# Fitting a Minibinder to a Cupin Surface

How does a small helical protein hold on to a surface made largely of loops, where prolines and aromatic rings lie among charged side chains? Covering the nonpolar groups is favorable, but stripping water from their charged neighbors has a cost. This is the problem posed by our target, a cupin type-2 domain-containing protein from leotiomyceta.

The target sequence: MAPKTPESPLIVDLKSSTTHPPESFPEQSRGNATWHTLVSAPGTVTDSLSSGVATCPPNGSLALHRHKQAEIYYVLSGSGQVEINGVRHAVSKDQLVWIPGDAEHGVFCDGGETMTWLYVFPEGKFSDIVYRFKHEVLGEPEIRAKL

The starting minibinder, of 94 residues: SKENEKMREDIIVLAKELINFVSKKISWLKNGHYVSEWRVVYSKQQYKKYKKFFEENSHKYDAKEIEELLDIIEEKLEELEELYEKQMEEIAKQ

The predicted pose of the binder on its target:
């Protein structure tokens, strides 16, 4: 039984992909990490995985968020922190991070280094990953502990 | 109230950020640069969220500027979607 995925392999050169402006969230509150999606339907022929390379600049961030899907980061260069379920983990080149589905996580480059990492999702369409940020600006309750 | 004014200010900031985002993607498409499906889907989902929030809360503040910004977003999203579909038709011919 033939799979629905393409029969030919896909080889993607990151250098070629970075000739275009990277993707980013429009909301300033989401931080300033950027990425280039390398494999995702419909732009590429895949129905089961999506992947790309993300960058967090010095003193930059990817705000705390969650999504249904588990995710892998593989740190390609530099160092930073990945927060997972409230715990900060220092990470650097050649470390793999497995983030469980629905785990709240973010990236923080509080030091002077840029961090780049490969990300992999178990969804063929990157747009199927619905990001739910911890502190939604609209409609977020303002419940104070001190009354 | 302070709460109502913050609510108004927050949606204005978000709407302007989305206008800028969508406008840049329209420019990319017009210059022959690839725009991902994610950018289109995300923009439409954010517009729906802002529109719903506005409809639920517009009586609490001076809503004129927000209404104008939402109209701009809707118009730009229509253009973005048309250009994106053209991009995908061109790719499919290859």
């Amino acid at each position: 039984m033939a799979p629905k995925t393409p029969e030919s392999p896909l080889i993607v050169d990151l250098k070629s992909s970075t000739t275009h402006p990277p993707e980013s969230f429009p909301e300033q509150s989401r931080g300033n990490a950027t990425w280039h999606t390398l494999v995702s339907a419909p732009g590429t022929v895949t129905d089961s995985l999506s992947s790309g390379v993300a960058t967090c600049p010095p003193n930059g961030s990817l705000a705390l968020h969650r999504h249904k899907q588990a995710e892998i980061y593989y740190v390609l260069s530099g160092s930073g922190q990945v927060e997972i379920n409230g715990v900060r983990h220092a990470v650097s080149k050649d470390q793999l991070v497995w983030i469980p589905g629905d785990a709240e996580h973010g990236v923080f480059c509080d030091g002077g280094e840029t961090m780049t990492w490969l990300y992999v999702f178990p969804e063929g369409k990157f747009s199927d990953i619905v990001y739910r940020f911890k502190h939604e600006v609209l409609g977020e309750p303002e419940i104070r502990a001190k009354l | 109230s302070k709460e109502n004014e913050k609510m108004r200010e927050d949606i204005i900031v978000l709407a302007k950020e989305l206008i800028n985002f969508v406008s840049k993607k329209i420019s990319w498409l017009k210059n022959g640069h690839y725009v991902s499906e994610w950018r289109v889907v995300y923009s439409k989902q954010q517009y729906k969220k802002y529109k719903k929030f506005f409809e639920e809360n517009s009586h609490k503040y001076d809503a004129k500027e927000i209404e104008e910004l939402l109209d701009i977003i809707e118009e730009k999203l229509e253009e973005l979607e048309e250009l994106y579909e053209k991009q995908m038709e061109e790719i499919a011919k290859q």

Every complex here is a computed model, and every binding outcome is a prediction drawn from such models, not a measurement. Each trial makes one mutation in the current lead, the best design so far, and is judged against it.

## Helix 2 and the target's aromatic patch

Binder Glu37, early in helix 2, rests against target Pro42, forms a salt bridge with Lys125 and hydrogen-bonds to Ser127. Is binding diminished in the E37Y variant?

Yes, predicted binding is greatly diminished, and the starting design remains the current lead. The variant cannot be placed reliably on the target. A likely reason is that tyrosine puts a large neutral ring where a carboxylate satisfies both a charge and a hydroxyl.

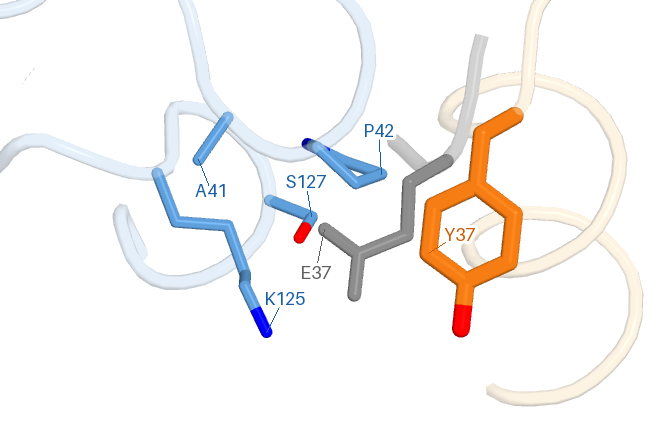
E37Y beside target Pro42, Lys125 and Ser127, with the old side chain gray, the new one orange and target residues blue. These views use one predicted model apiece and draw its polar contacts as dashes; the text follows the consensus of the predictions, so the two can differ.

Next door, binder Trp38 nestles among target Phe25, Trp35, Phe126 and Ser127. Would W38F strengthen the grip?

Yes, it strengthens predicted binding and is carried forward. Phe38 keeps those partners and adds target Tyr131, while binder Glu37 gains packing against target Ser127. The smaller ring probably seats more comfortably in this aromatic cluster.

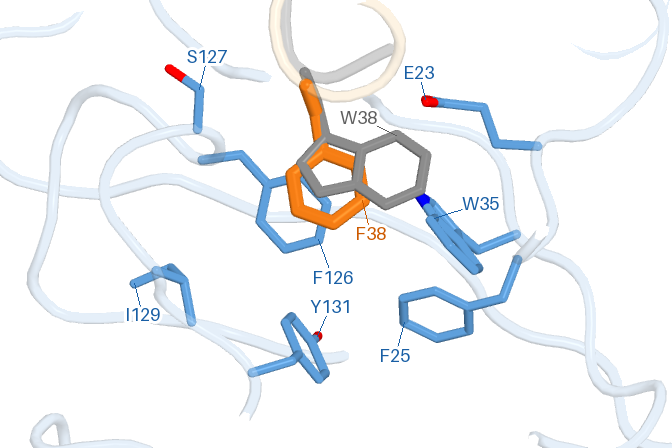
W38F among target Phe25, Trp35, Phe126, Ser127 and Tyr131.

A turn along, binder Tyr42 lies across target Phe25, Pro26 and Glu27, hydrogen-bonding to the glutamate. Does Y42M help, hurt or make no difference?

It hurts predicted binding badly and is dropped. No dependable bound arrangement emerges, so we can only infer that a flexible thioether is a poor substitute for a flat ring tipped with a hydroxyl.

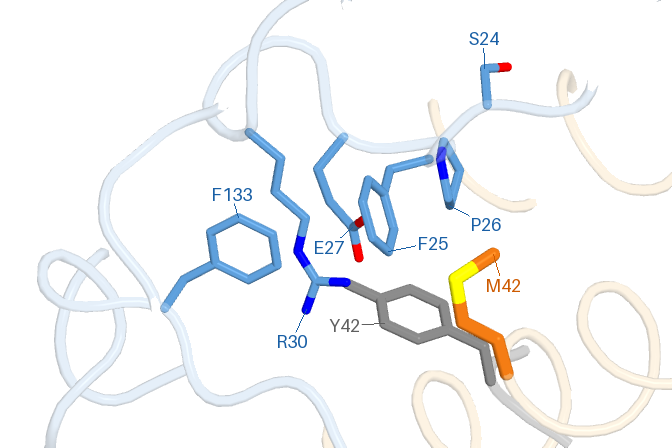
Y42M beside target Phe25, Pro26 and Glu27.

## The start of helix 1

Binder Lys6 has no lasting contact with the target. What does K6R do to binding?

It leaves predicted binding about the same, so lysine stays. Arg6 only grazes target Pro141, and exchanging one positive side chain for another at the rim presumably matters little.

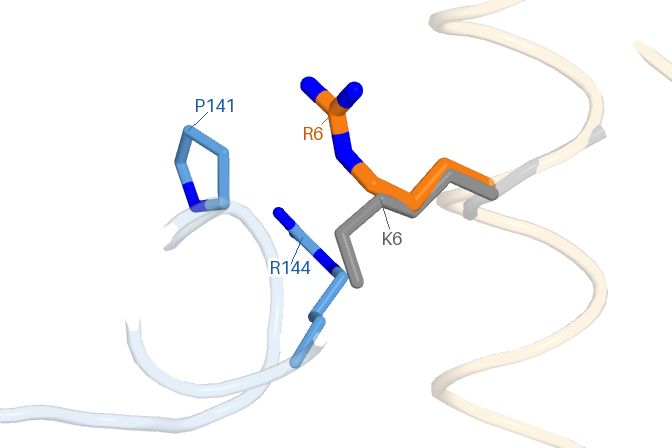
K6R near target Pro141 and Arg144.

## Around target residues 23 to 30

Binder Gln46, on helix 2, hydrogen-bonds to target Glu27. Is binding diminished by Q46L?

No, it is predicted to be enhanced, and Leu46 joins the current lead. The leucine presses against target Pro26 and Glu27. Binder Leu18 also reaches that proline, while binder Leu14 and Glu17 lose touch with target Glu27. Enclosing the proline in nonpolar groups seems to be worth more than the hydrogen bond.

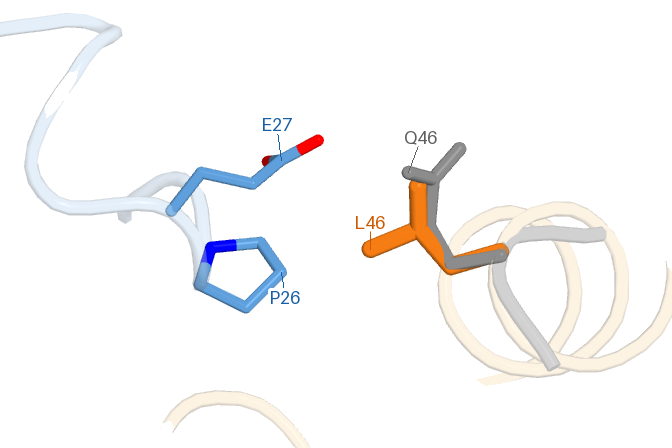
Q46L beside target Pro26 and Glu27.

Binder Arg39, also on helix 2, touches target Glu23 and Trp35, forms a salt bridge with the former and hydrogen-bonds to the backbone of target Ser24. Would R39Y tighten the hold?

No, it weakens the modelled grip and is set aside. Tyr39 still touches Glu23 and bonds to Ser24, without the salt bridge or the Trp35 contact. Lost contacts need not be the cause, since a bulky, rigid ring may simply suit this polar loop poorly.

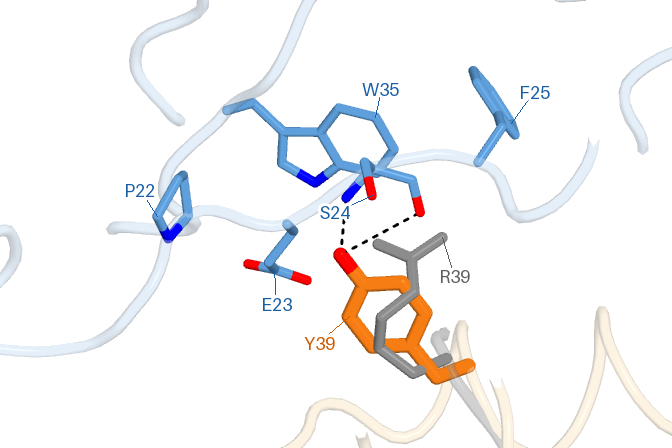
R39Y near target Glu23, Ser24 and Trp35.

On helix 1, binder Glu17 leans against target Gln28. How would you rate E17Y: helpful, harmful or neutral?

It is predicted to be very harmful, and glutamate stays. The model finds no trustworthy placement for the binder. The ring might crowd the target, but the modest original contact does not explain so large a loss.

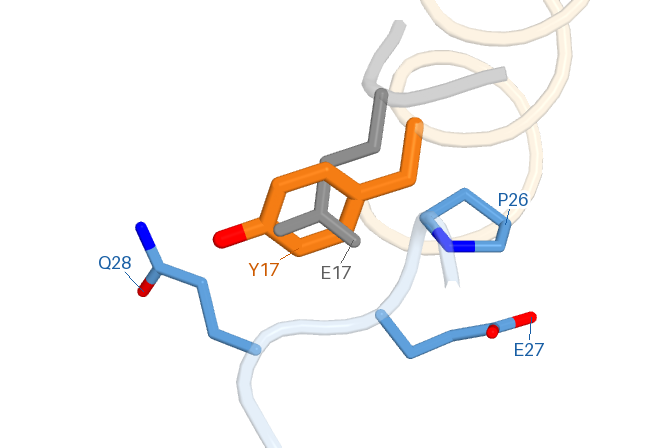
E17Y near target Pro26, Glu27 and Gln28.

Binder Lys49, on helix 2, forms a salt bridge with target Glu136 but also sits near the positive charge of target Arg30. What does K49L do to binding?

It impairs predicted binding, so the current lead keeps its lysine. Leu49 merely brushes target Arg144. Elsewhere, binder Ile11 parts from target Leu138, binder Phe53 from target Gly139, and binder His33 loses its hydrogen bond to target His20. The salt bridge plausibly outweighs the nearby repulsion and helps position the binder.

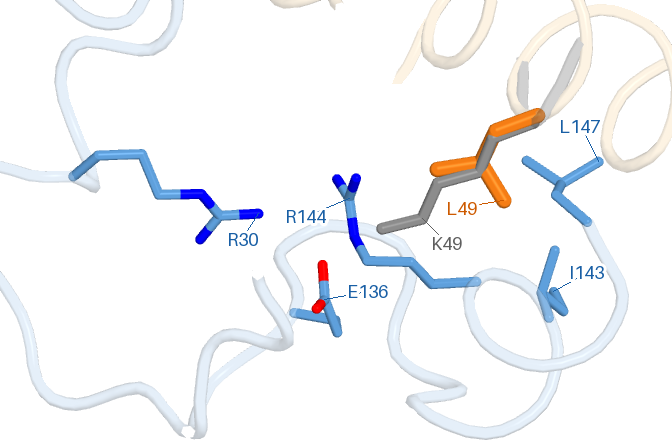
K49L near target Arg30, Glu136 and Arg144.

Return to binder Tyr42, which covers target Phe25, Pro26 and Glu27 and hydrogen-bonds to the last of these. Is binding diminished in the Y42L variant?

Yes, computed binding falls sharply, and tyrosine is retained. Leu42 reaches Phe25 and Pro26 but not Glu27. Binder Leu14 and Tyr50 pick up that glutamate, while binder Glu37, Phe53 and Met88 lose packing against target Ser127, Gly139 and Pro42, respectively. Together with methionine, leucine suggests that hydrophobicity alone is insufficient here, though neither separates the ring's contribution from the hydroxyl's.

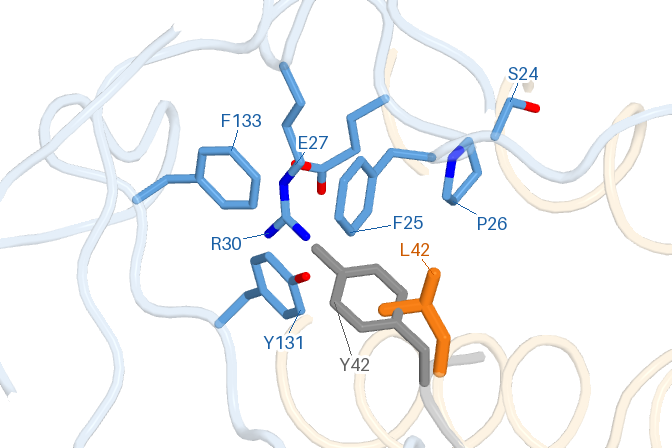
Y42L beside target Phe25, Pro26 and Glu27.

Binder Leu46 sits against target Pro26 and Glu27. Would L46R strengthen the grip?

No, the predicted grip weakens, and leucine stays. Arg46 forms salt bridges with target Glu27 and Glu136, but approaches the like-charged target Arg30 and gives up Pro26. Binder Glu17 also shifts from target Gln28 to Glu27. As with glutamine, polar bonds here appear less valuable than nonpolar cover for the proline.

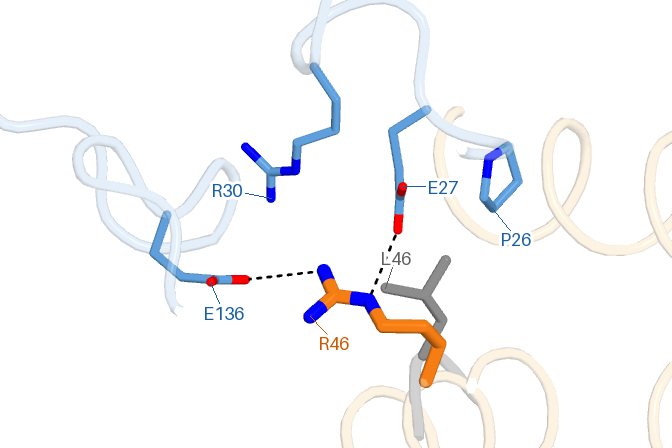
L46R among target Pro26, Glu27, Arg30 and Glu136.

Binder Arg39 still pairs with target Glu23, touches target Trp35 and bonds to the backbone of target Ser24. Does the charge reversal R39E help, hurt or do neither?

It helps predicted binding and is carried forward. Glu39 keeps the backbone bond and lies against Glu23 despite their like charges, and binder Ser36 gains packing on that same target residue. These contacts do not readily explain the gain. Perhaps glutamate fits better than the larger arginine or tyrosine; in any case, the salt bridge appears dispensable.

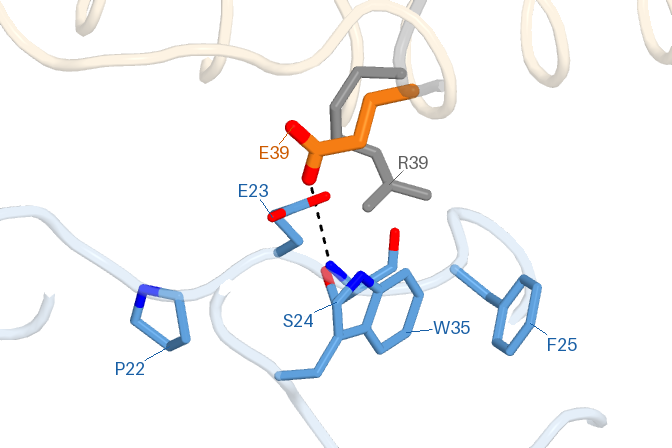
R39E near target Glu23, Ser24 and Trp35.

## Helix 1 and the target's C-terminal stretch

Binder Asp10 rests on target Val137. What does D10E do to binding?

It leaves modelled binding essentially unchanged and is not adopted. Glu10 only skims the valine, which suggests that little depends on the exact reach of this acid.

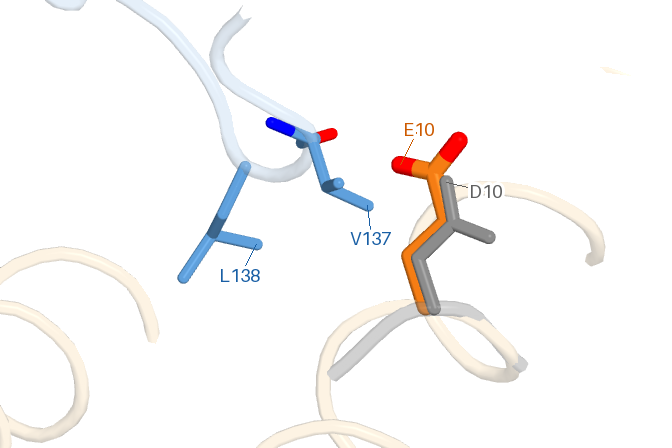
D10E near target Val137 and Leu138.

Binder Glu3, near the tip of helix 1, has no steady partner on the target. Is binding diminished by E3N?

No, predicted binding is about the same, and the current lead stands. Asn3 makes only glancing contact with target Glu142, probably too little to matter.

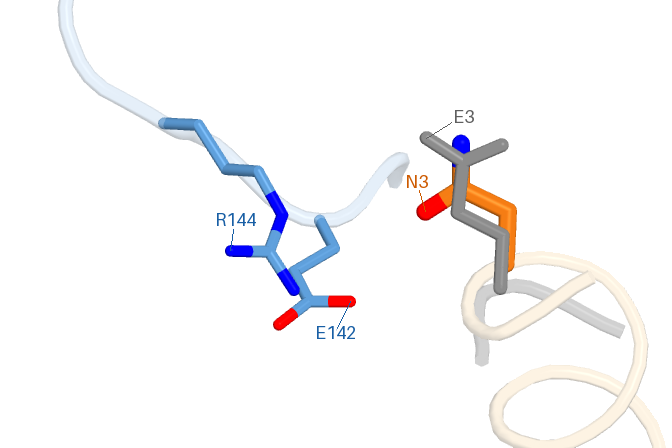
E3N near target Glu142 and Arg144.

Would E3R, which gives that same unengaged binder position a positive charge, strengthen the hold?

No, computed binding stays roughly where it was, and Glu3 remains. Arg3 does form a salt bridge with target Glu142, but at the edge of an interface, competition from water and the cost of ordering flexible side chains may cancel the benefit.

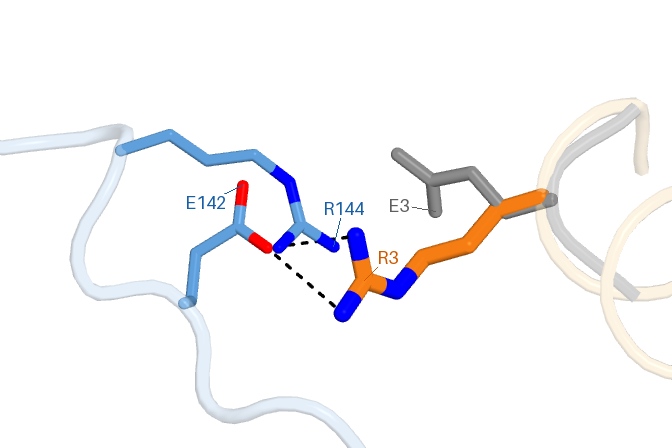
E3R near target Glu142 and Arg144.

## Along target residues 20 to 26

Binder Tyr34, in the loop before helix 2, touches target His20 and hydrogen-bonds to it through its own backbone. Is Y34F helpful, harmful or neutral?

It is neutral in the prediction, so tyrosine stays. Phe34 preserves both interactions, implying that the hydroxyl adds little.

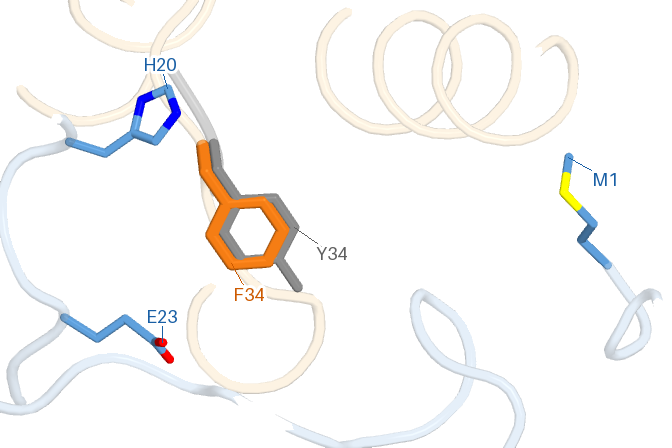
Y34F near target His20 and Glu23.

Binder Phe21, on helix 1, lies over target Ser24, Phe25 and Pro26. What effect does F21W have?

Predicted binding hardly changes, and the mutation is not kept. Trp21 covers Phe25 and Pro26 and hydrogen-bonds to Ser24, while binder Lys25 gains a bond to the backbone of target Pro22. These bonds may simply replace ones made with water.

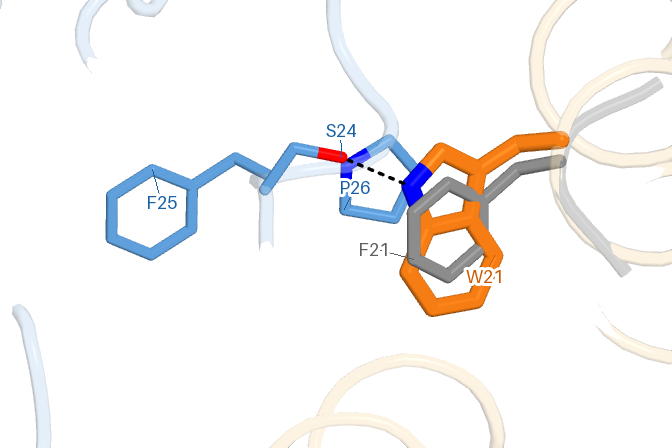
F21W beside target Ser24, Phe25 and Pro26.

F21Y adds a hydroxyl to the binder ring that covers those same target residues. Is binding diminished?

No, it is predicted to be much the same, and Phe21 stays. Tyr21 keeps the packing and adds a hydrogen bond to the backbone of target Ser24. The aromatic face common to all three residues probably does the useful work.

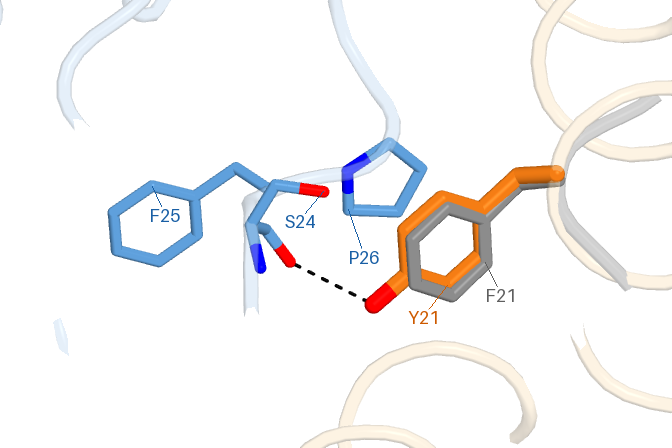
F21Y beside target Ser24, Phe25 and Pro26.

## The interface as a whole

The best design overall carries W38F, Q46L and R39E. It is predicted to bind far better than the start, and its interface is modelled with confidence.

Its sequence: SKENEKMREDIIVLAKELINFVSKKISWLKNGHYVSEFEVVYSKQLYKKYKKFFEENSHKYDAKEIEELLDIIEEKLEELEELYEKQMEEIAKQ

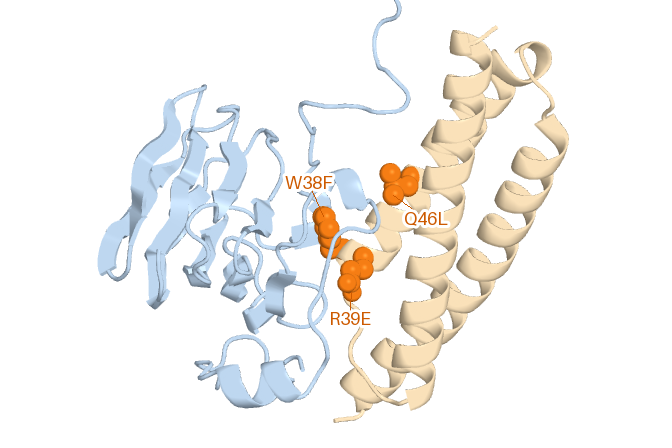
The final complex, with the target pale blue, the binder pale orange and the side chains changed by W38F, R39E and Q46L as orange spheres.

So what does this target want from a binder? The predictions favor an interface centered on helix 2, with Phe38 in the target's aromatic cluster and Tyr42 and the nonpolar Leu46 over target Pro26 and Glu27. On either side, they favor charges that complement the target: binder Glu37 for target Lys125, and binder Lys49 for target Glu136. At binder position 39 they prefer glutamate to arginine or tyrosine, despite the acidic neighbor, and at position 21 phenylalanine, tyrosine and tryptophan serve about equally.

The predictions argue against tyrosine at binder positions 17, 37 and 39, methionine or leucine at 42, glutamine or arginine at 46, and leucine at 49. They are indifferent to the mutations tried at 3, 6, 10 and 34. Overall, they favor well-fitted packing around target Phe25 and Pro26, with the flanking charge pairs intact, over simply adding hydrogen bonds and salt bridges.